The target was the molybdopterin synthase sulfur carrier subunit from Paracoccaceae: MVEINLWSGLRRLAGDQVVIPVTGSTVRAILDALVAAHPALAPVIKAGVSVSVNGEIVTDLNAPVAETDEVYLIQRIKGG

The starting design was an 85-residue helical minibinder: SLEAKRLMKKFEKKIEEYRKEVEEAAKNGASVKELRKIMSEFKNDEEVKRLYEELKKLGMKKAFRAIFSFLNSFQDTVEEVKARQ

This is the structural model for those sequences.
């Protein structure tokens, strides 16, 4: 399973967890699995997040993700 | 290695300087826009970029964890400032 690291502000939407194990082999699949496990996260994910895989920001939702990868969700910080 | 530890300490010090700058600005009534300006300076800081790339080459996963911790604290501060507005 892939462990997704959430920022602390999401804890209450994720059952008081900030590390969520999910099954999936692409960025899209693990985000979908995350929302399936914790539906309260759906609005935050839809509003837009940045995904880091092993320290690299990944924008391609089809990018592969291995079970050994360190995956972080980062709140998108945009002006506007 | 000793080189990696030295670079990591230097990197952590740079991040801590930005963390303090964000905290001080928020204490002094900075807007969300002003806080995002500090974050932009962090993202464009050439010394921070150089240190991160070197630490990445040395396999120091701690480097990204330090960035993530700072981004967490920044996001928390932005939410606190939004709540005041």
């Amino acid at each position: 399973m892939v462990e997704i690291n959430l920022w602390s502000g999401l804890r209450r939407l994720a059952g008081d967890q900030v590390v969520i194990p999910v099954t999936g082999s692409t960025v899209r699949a693990i985000l979908d699995a995350l929302v399936a496990a914790h539906p309260a996260l759906a609005p935050v994910i839809k509003a837009g997040v940045s995904v880091s895989v092993n320290g690299e920001i990944v924008t391609d939702l089809n990018a592969p993700v291995a079970e050994t990868d360190e995956v972080y969700l980062i709140q998108r910080i945009k002006g506007g | 290695s000793l080189e990696a530890k030295r670079l990591m300490k230097k990197f952590e010090k740079k991040i801590e300087e930005y963390r303090k700058e964000v905290e001080e600005a928020a204490k002094n009534g900075a807007s969300v826009k002003e806080l995002r300006k500090i974050m932009s300076e962090f993202k464009n800081d050439e010394e921070v970029k150089r240190l991160y790339e070197e630490l990445k080459k040395l396999g120091m996963k701690k480097a990204f964890r330090a960035i993530f911790s700072f981004l967490n604290s920044f996001q928390d501060t932005v939410e606190e400032v939004k709540a005041r507005q």

The site took in a strand surface on the target (S52, Y72, L73, I74), the nearby W7 and S8, the N54–E56 loop and the tail running from Q75 to G80. From the binder's fourth helix, F64 lay against target S52, G55, Y72 and I74, and F68 against W7, Y72 and I74. Binder R65 paired with target E70, and N72 met W7 and the S8 backbone. In the third helix, binder Y52 hydrogen-bonded to the target G55 backbone, and K56 formed a salt bridge with target E56.

All structures and binding changes here came from computational prediction, with nothing measured in the lab. Substitutions always refer to the binder, and each candidate was compared with the running best, initially the starting design.

## Candidate 1

Y52I with F68E was predicted to impair binding. The model could not place this variant reliably. Isoleucine lacked the hydroxyl Y52 could offer the target G55 backbone, while glutamate put a charge where F68 had rested on target W7, Y72 and I74. Either change could plausibly have been costly.

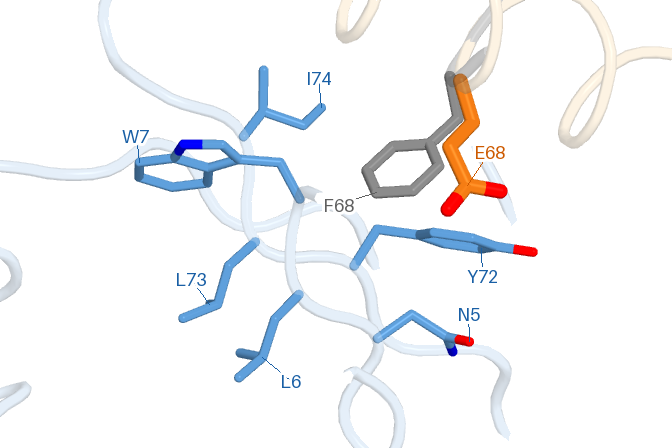
F68E near target W7, Y72 and I74, laid onto the earlier pose, with the old side chain gray, the new one orange and target residues blue. Throughout, dashed lines are the polar contacts of just the one model drawn; the description keeps to bonds found in a majority of the models.

## Candidate 2

R65E and D76Y together were disfavored by the calculation, and no dependable binding mode emerged. Binder R65 had formed a salt bridge with target E70, so the reversal probably traded attraction for repulsion. D76 had only grazed target S8, and the effect of a bulky tyrosine there could not be separated out.

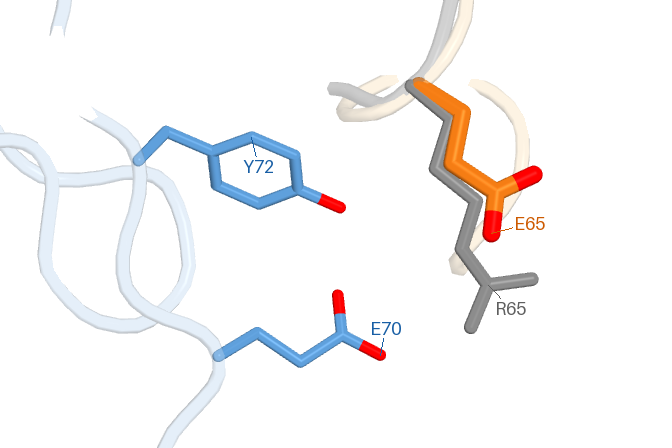
R65E beside target E70 and Y72, overlaid on the earlier pose.

## Candidate 3

With F68I and L71F, the modelled interaction got weaker and the docking became uncertain. Isoleucine kept binder position 68 hydrophobic but gave up the flat ring that had met target W7, Y72 and I74. Meanwhile, phenylalanine added bulk where L71 had just brushed target I74. Moving the ring along the helix apparently did not replace it.

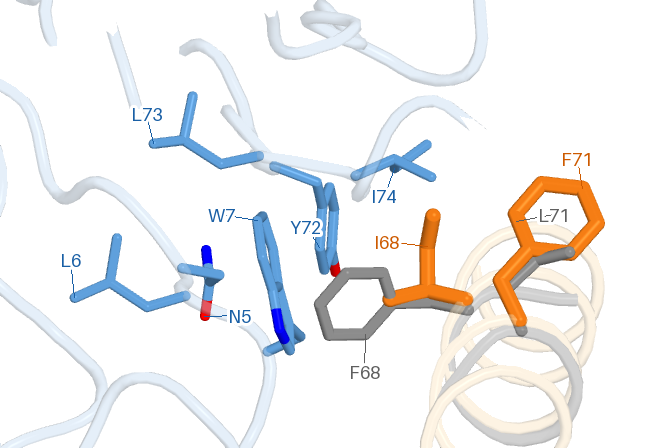
F68I and L71F superimposed on the earlier pose, near target W7, Y72 and I74.

## Candidate 4

F68D plus N72K was predicted to diminish binding. No trustworthy arrangement was found. Both original side chains had leaned on target W7, and N72 had also hydrogen-bonded to the target S8 backbone. Two charges next to that aromatic surface would likely have been expensive to strip of water.

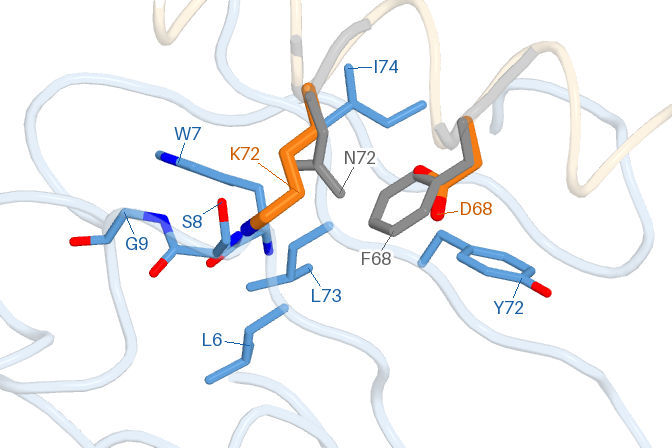
F68D and N72K near target W7, S8 and Y72, placed on the earlier pose.

## Candidate 5

The pair F68L and L71F was disfavored, again without a settled pose. Leucine, like isoleucine, may have covered target W7 and Y72 less well than a ring did. However, candidates 3 and 5 shared L71F, so crowding near target I74 could equally have explained both.

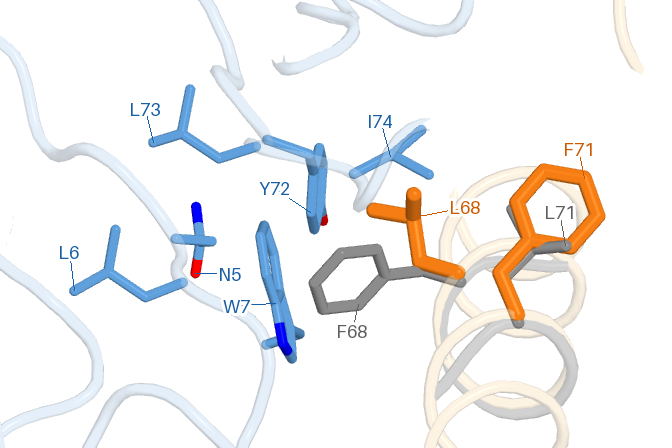
F68L and L71F laid over the earlier pose, beside target W7, Y72 and I74.

## Candidate 6

K56M, F68Y and L71I were together predicted to impair binding, and the complex was too uncertain to read new contacts from. Methionine could not keep binder K56's salt bridge to target E56. Tyrosine preserved the ring at 68 but added a hydroxyl, and isoleucine brought branching close to the helix backbone at 71. Their separate effects were unresolved.

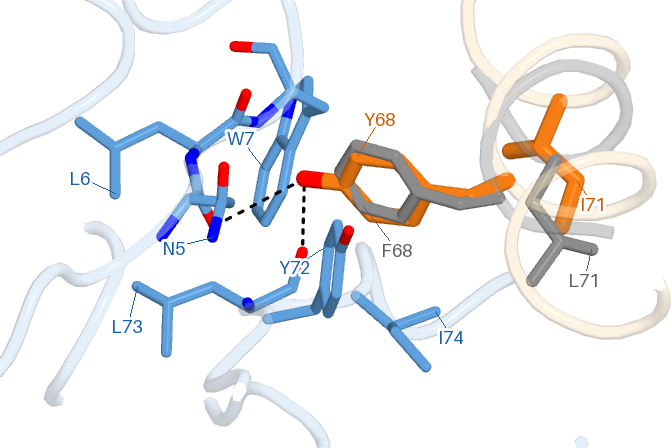
F68Y and L71I with target W7, Y72, L73 and I74.

## Candidate 7

Q75S with V78Y was predicted to boost binding greatly. Binder Q75 had simply rested against target Q75, whereas the shorter serine hydrogen-bonded to it. V78 had made no consistent contact, but tyrosine reached target I77. The unchanged binder E79 also gained a hydrogen bond to target Q75.

A small polar group beside the glutamine and a broad ring against the isoleucine seemed to suit the start of the tail, though neither was tested alone. This became the running best.

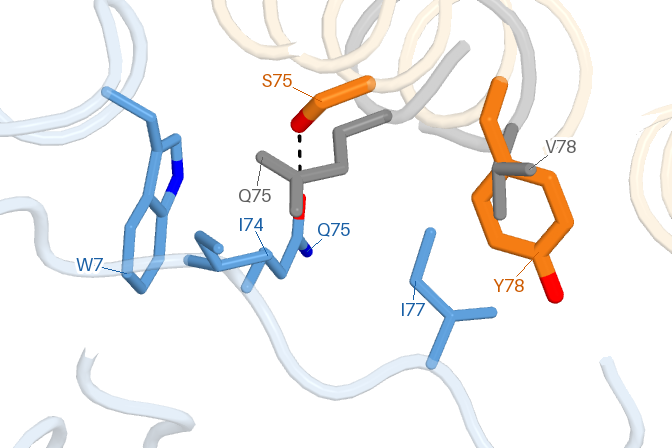
Q75S and V78Y with target W7, I74, Q75 and I77.

## Candidate 8

K43E and N72D made the modelled interaction much weaker. Aspartate looked promising locally: it kept N72's contacts with target W7 and the S8 backbone, and added a further hydrogen bond to S8 and a salt bridge to target R11.

Binder K43, though, had hydrogen-bonded to the backbone of G80, the target's last residue, and glutamate lost that hold. A negative charge near the terminal carboxylate, or the cost of partly burying D72, may have outweighed the new bonds.

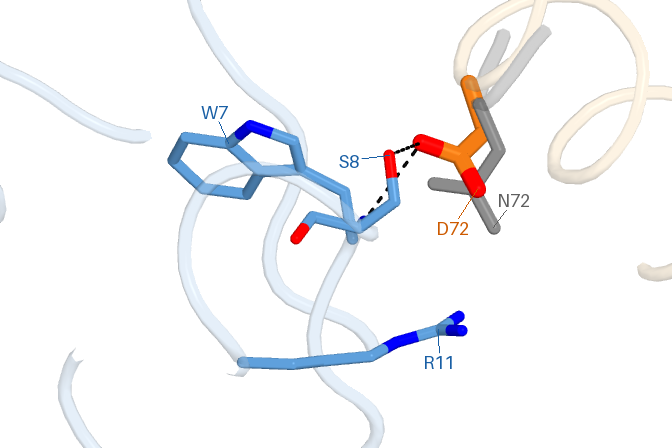
N72D with target W7, S8 and R11.

## Candidate 9

R36K with D76N was strongly disfavored by the calculation. Although both changes were conservative, the model no longer settled on a pose. In the running best, binder R36 only skimmed target K78 and G79, while D76 hydrogen-bonded to target S8. A neutral amide may have been a poorer acceptor there, but these contacts did not readily explain so large a drop.

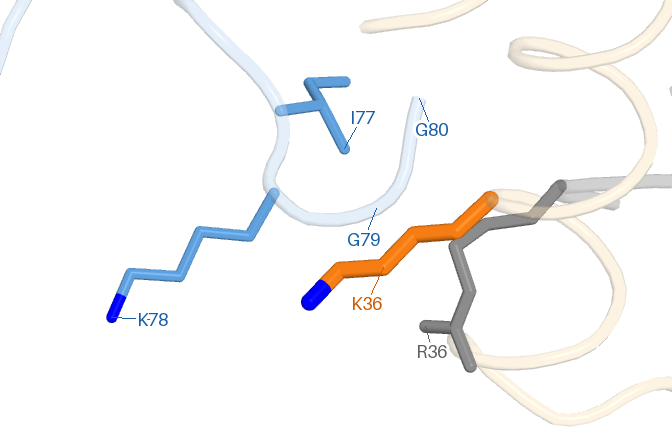
R36K beside the target tail, I77 to G80.

## Candidate 10

R36L and F68Y left predicted binding about the same. Leucine settled against target G79, which arginine had hardly reached. Tyrosine retained the ring contacts with target W7, Y72 and I74, extended them to L6 and L73, and hydrogen-bonded to the backbone at N5, W7 and L73.

Tyrosine could therefore be accommodated at binder position 68, at least alongside L36. The extra contacts brought no net gain, and neither substitution was kept.

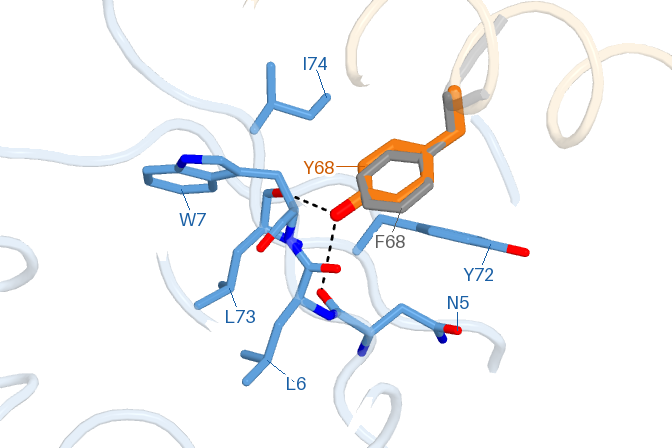
F68Y among target N5, L6, W7, Y72, L73 and I74.

## Candidate 11

L71F plus N72Q was predicted to diminish binding sharply, leaving no credible placement. In the running best, binder L71 sat against target I74, and N72 met target W7 and the S8 backbone. Both replacements were larger, so crowding or a misplaced amide was a reasonable suspicion. L71F had now accompanied a loss with F68 left intact as well.

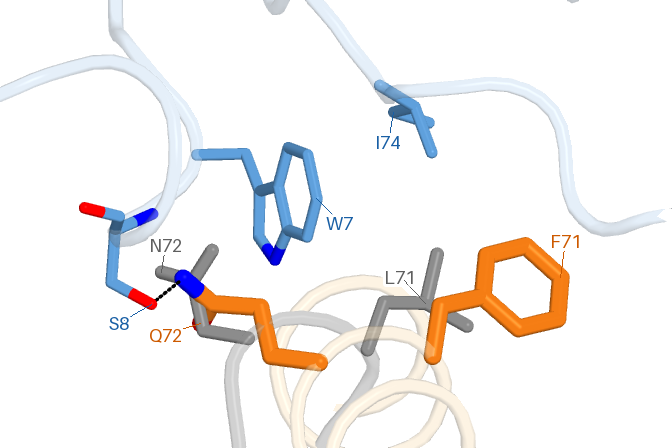
N72Q and L71F next to target W7, S8 and I74.

## Candidate 12

E53K, F64W and E79D were together predicted to improve binding. In the running best, binder F64 covered target S52, G55 and Y72, and the larger tryptophan spanned those plus I74. Aspartate at 79 kept the hydrogen bond to target Q75, against which binder S75 now also nestled. Position 53 made no lasting contact as either residue.

Fuller coverage of the strand surface was a plausible cause, but no variant isolated it. All three substitutions entered the running best.

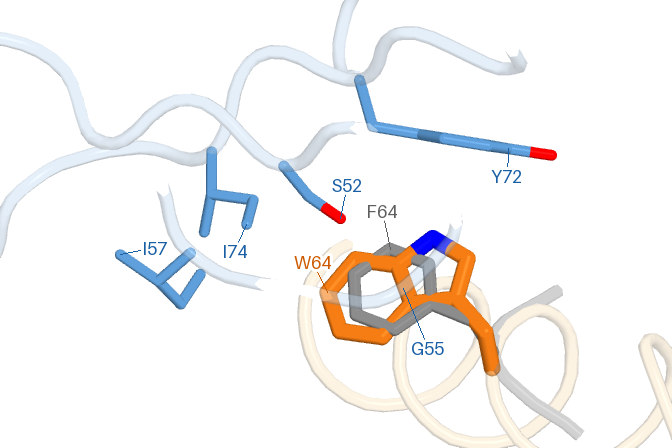
F64W with target S52, G55, I57, Y72 and I74.

## Candidate 13

With K33E and R36A, the modelled interaction got much stronger. Binder R36, by then lying against target I77, gave way to an alanine that contacted target G79. Elsewhere, binder K56 gained a hydrogen bond to the target N54 backbone. Neither residue at position 33 engaged the target consistently.

Alanine may have let the glycine tail lie closer to the second helix. Both substitutions also reduced positive charge near a tail carrying target K78, so the credit could not be divided. The pair was carried forward as the new running best.

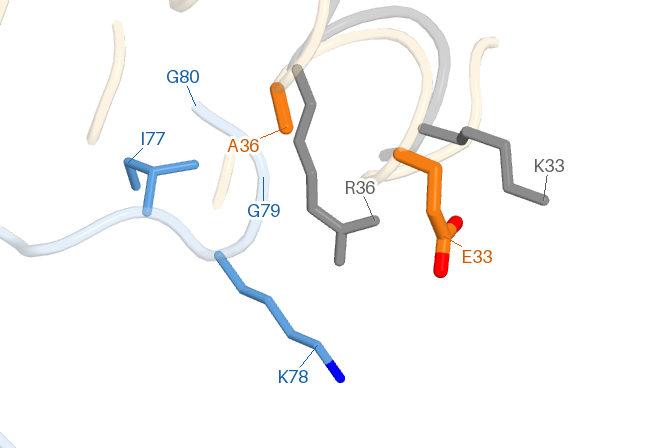
R36A and K33E with target I77, K78, G79 and G80.

## Candidate 14

Y78M with D79E was predicted to impair binding severely. Methionine lost the tyrosine's contact with target I77, and glutamate scarcely met target Q75, to which aspartate had hydrogen-bonded. Binder A36 and M39 also came away from target G79 and G80, and K56 lost its bond to N54.

Since E79 had bonded to target Q75 in candidate 7, losing the ring seemed the likelier cause, perhaps by loosening the whole tail.

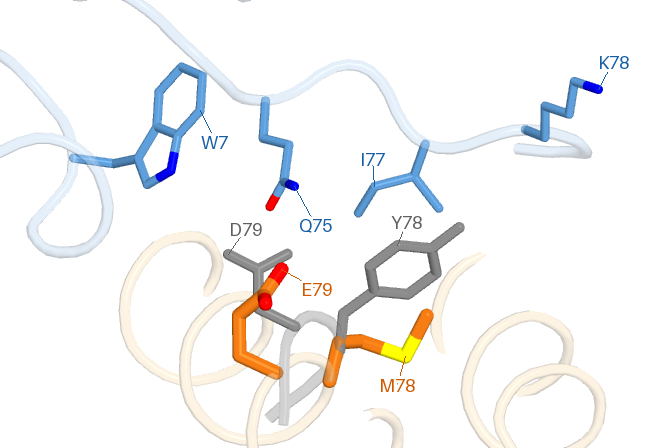
Y78M and D79E near target W7, Q75, I77 and K78.

## Candidate 15

A36L and S40Y were heavily disfavored. Leucine gave up alanine's contact with target G79 and only brushed I77. Binder S40 had lightly touched target G79 and G80, but tyrosine found no stable partner, and both M39 and K43 stopped resting against G80.

The added bulk probably displaced the tail. Leucine had contacted G79 in candidate 10, with S40 still present, so the tyrosine or the combination may have mattered more than leucine alone.

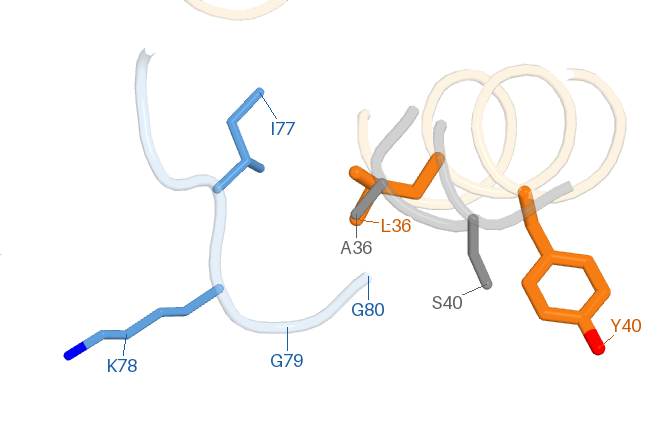
A36L and S40Y alongside target I77 to G80.

## Candidate 16

Y52N, F68Y and L71V were predicted to diminish binding substantially, and the model could not dock the variant with confidence. Asparagine was probably too short to reproduce binder Y52's bond to the target G55 backbone, and valine offered target I74 less reach than L71 had. F68Y, at the contact with target W7 and Y72, had been tolerated in candidate 10, which cast more suspicion on the other two.

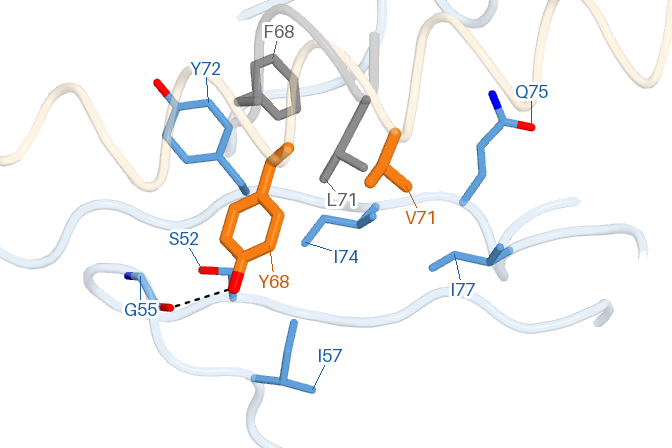
F68Y and L71V with target residues including G55, Y72, I74 and I77.

## The resulting design

The overall best was candidate 13, carrying K33E, R36A, E53K, F64W, Q75S, V78Y and E79D. It had a confidently modelled interface and was predicted to bind far better than the starting design.

Its sequence was: SLEAKRLMKKFEKKIEEYRKEVEEAAKNGASVEELAKIMSEFKNDEEVKRLYKELKKLGMKKAWRAIFSFLNSFSDTYDEVKARQ

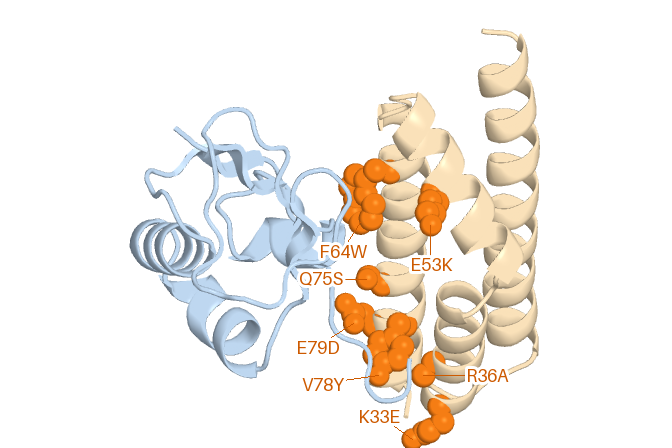
The final complex, with the target pale blue, the binder pale orange and side chains that differ from the start as orange spheres.

## What the predictions favored

Since every candidate combined substitutions, these preferences remained inferences. The calculations favored an aromatic core: binder W64 across target S52, G55, Y72 and I74, a ring at 68 against W7 and Y72, and leucine at 71 against I74. Around it, the best design kept binder Y52 on the target G55 backbone, K56 and R65 opposite target E56 and E70, and the short polar N72 and D76 at target S8.

Along the target's tail, they favored serine at binder 75 and an acid at 79 for Q75, tyrosine at 78 for I77, and small residues at 36 and 40. That left room for G79 and G80, with binder M39 and K43 holding the end.

The changes to avoid were those recurring in, or most suspect in, the disfavored candidates: charged or aliphatic residues at 68, replacements for Y52 or L71, charge reversals at 43 or 65, loss of the ring at 78, and bulk beside the terminal glycines.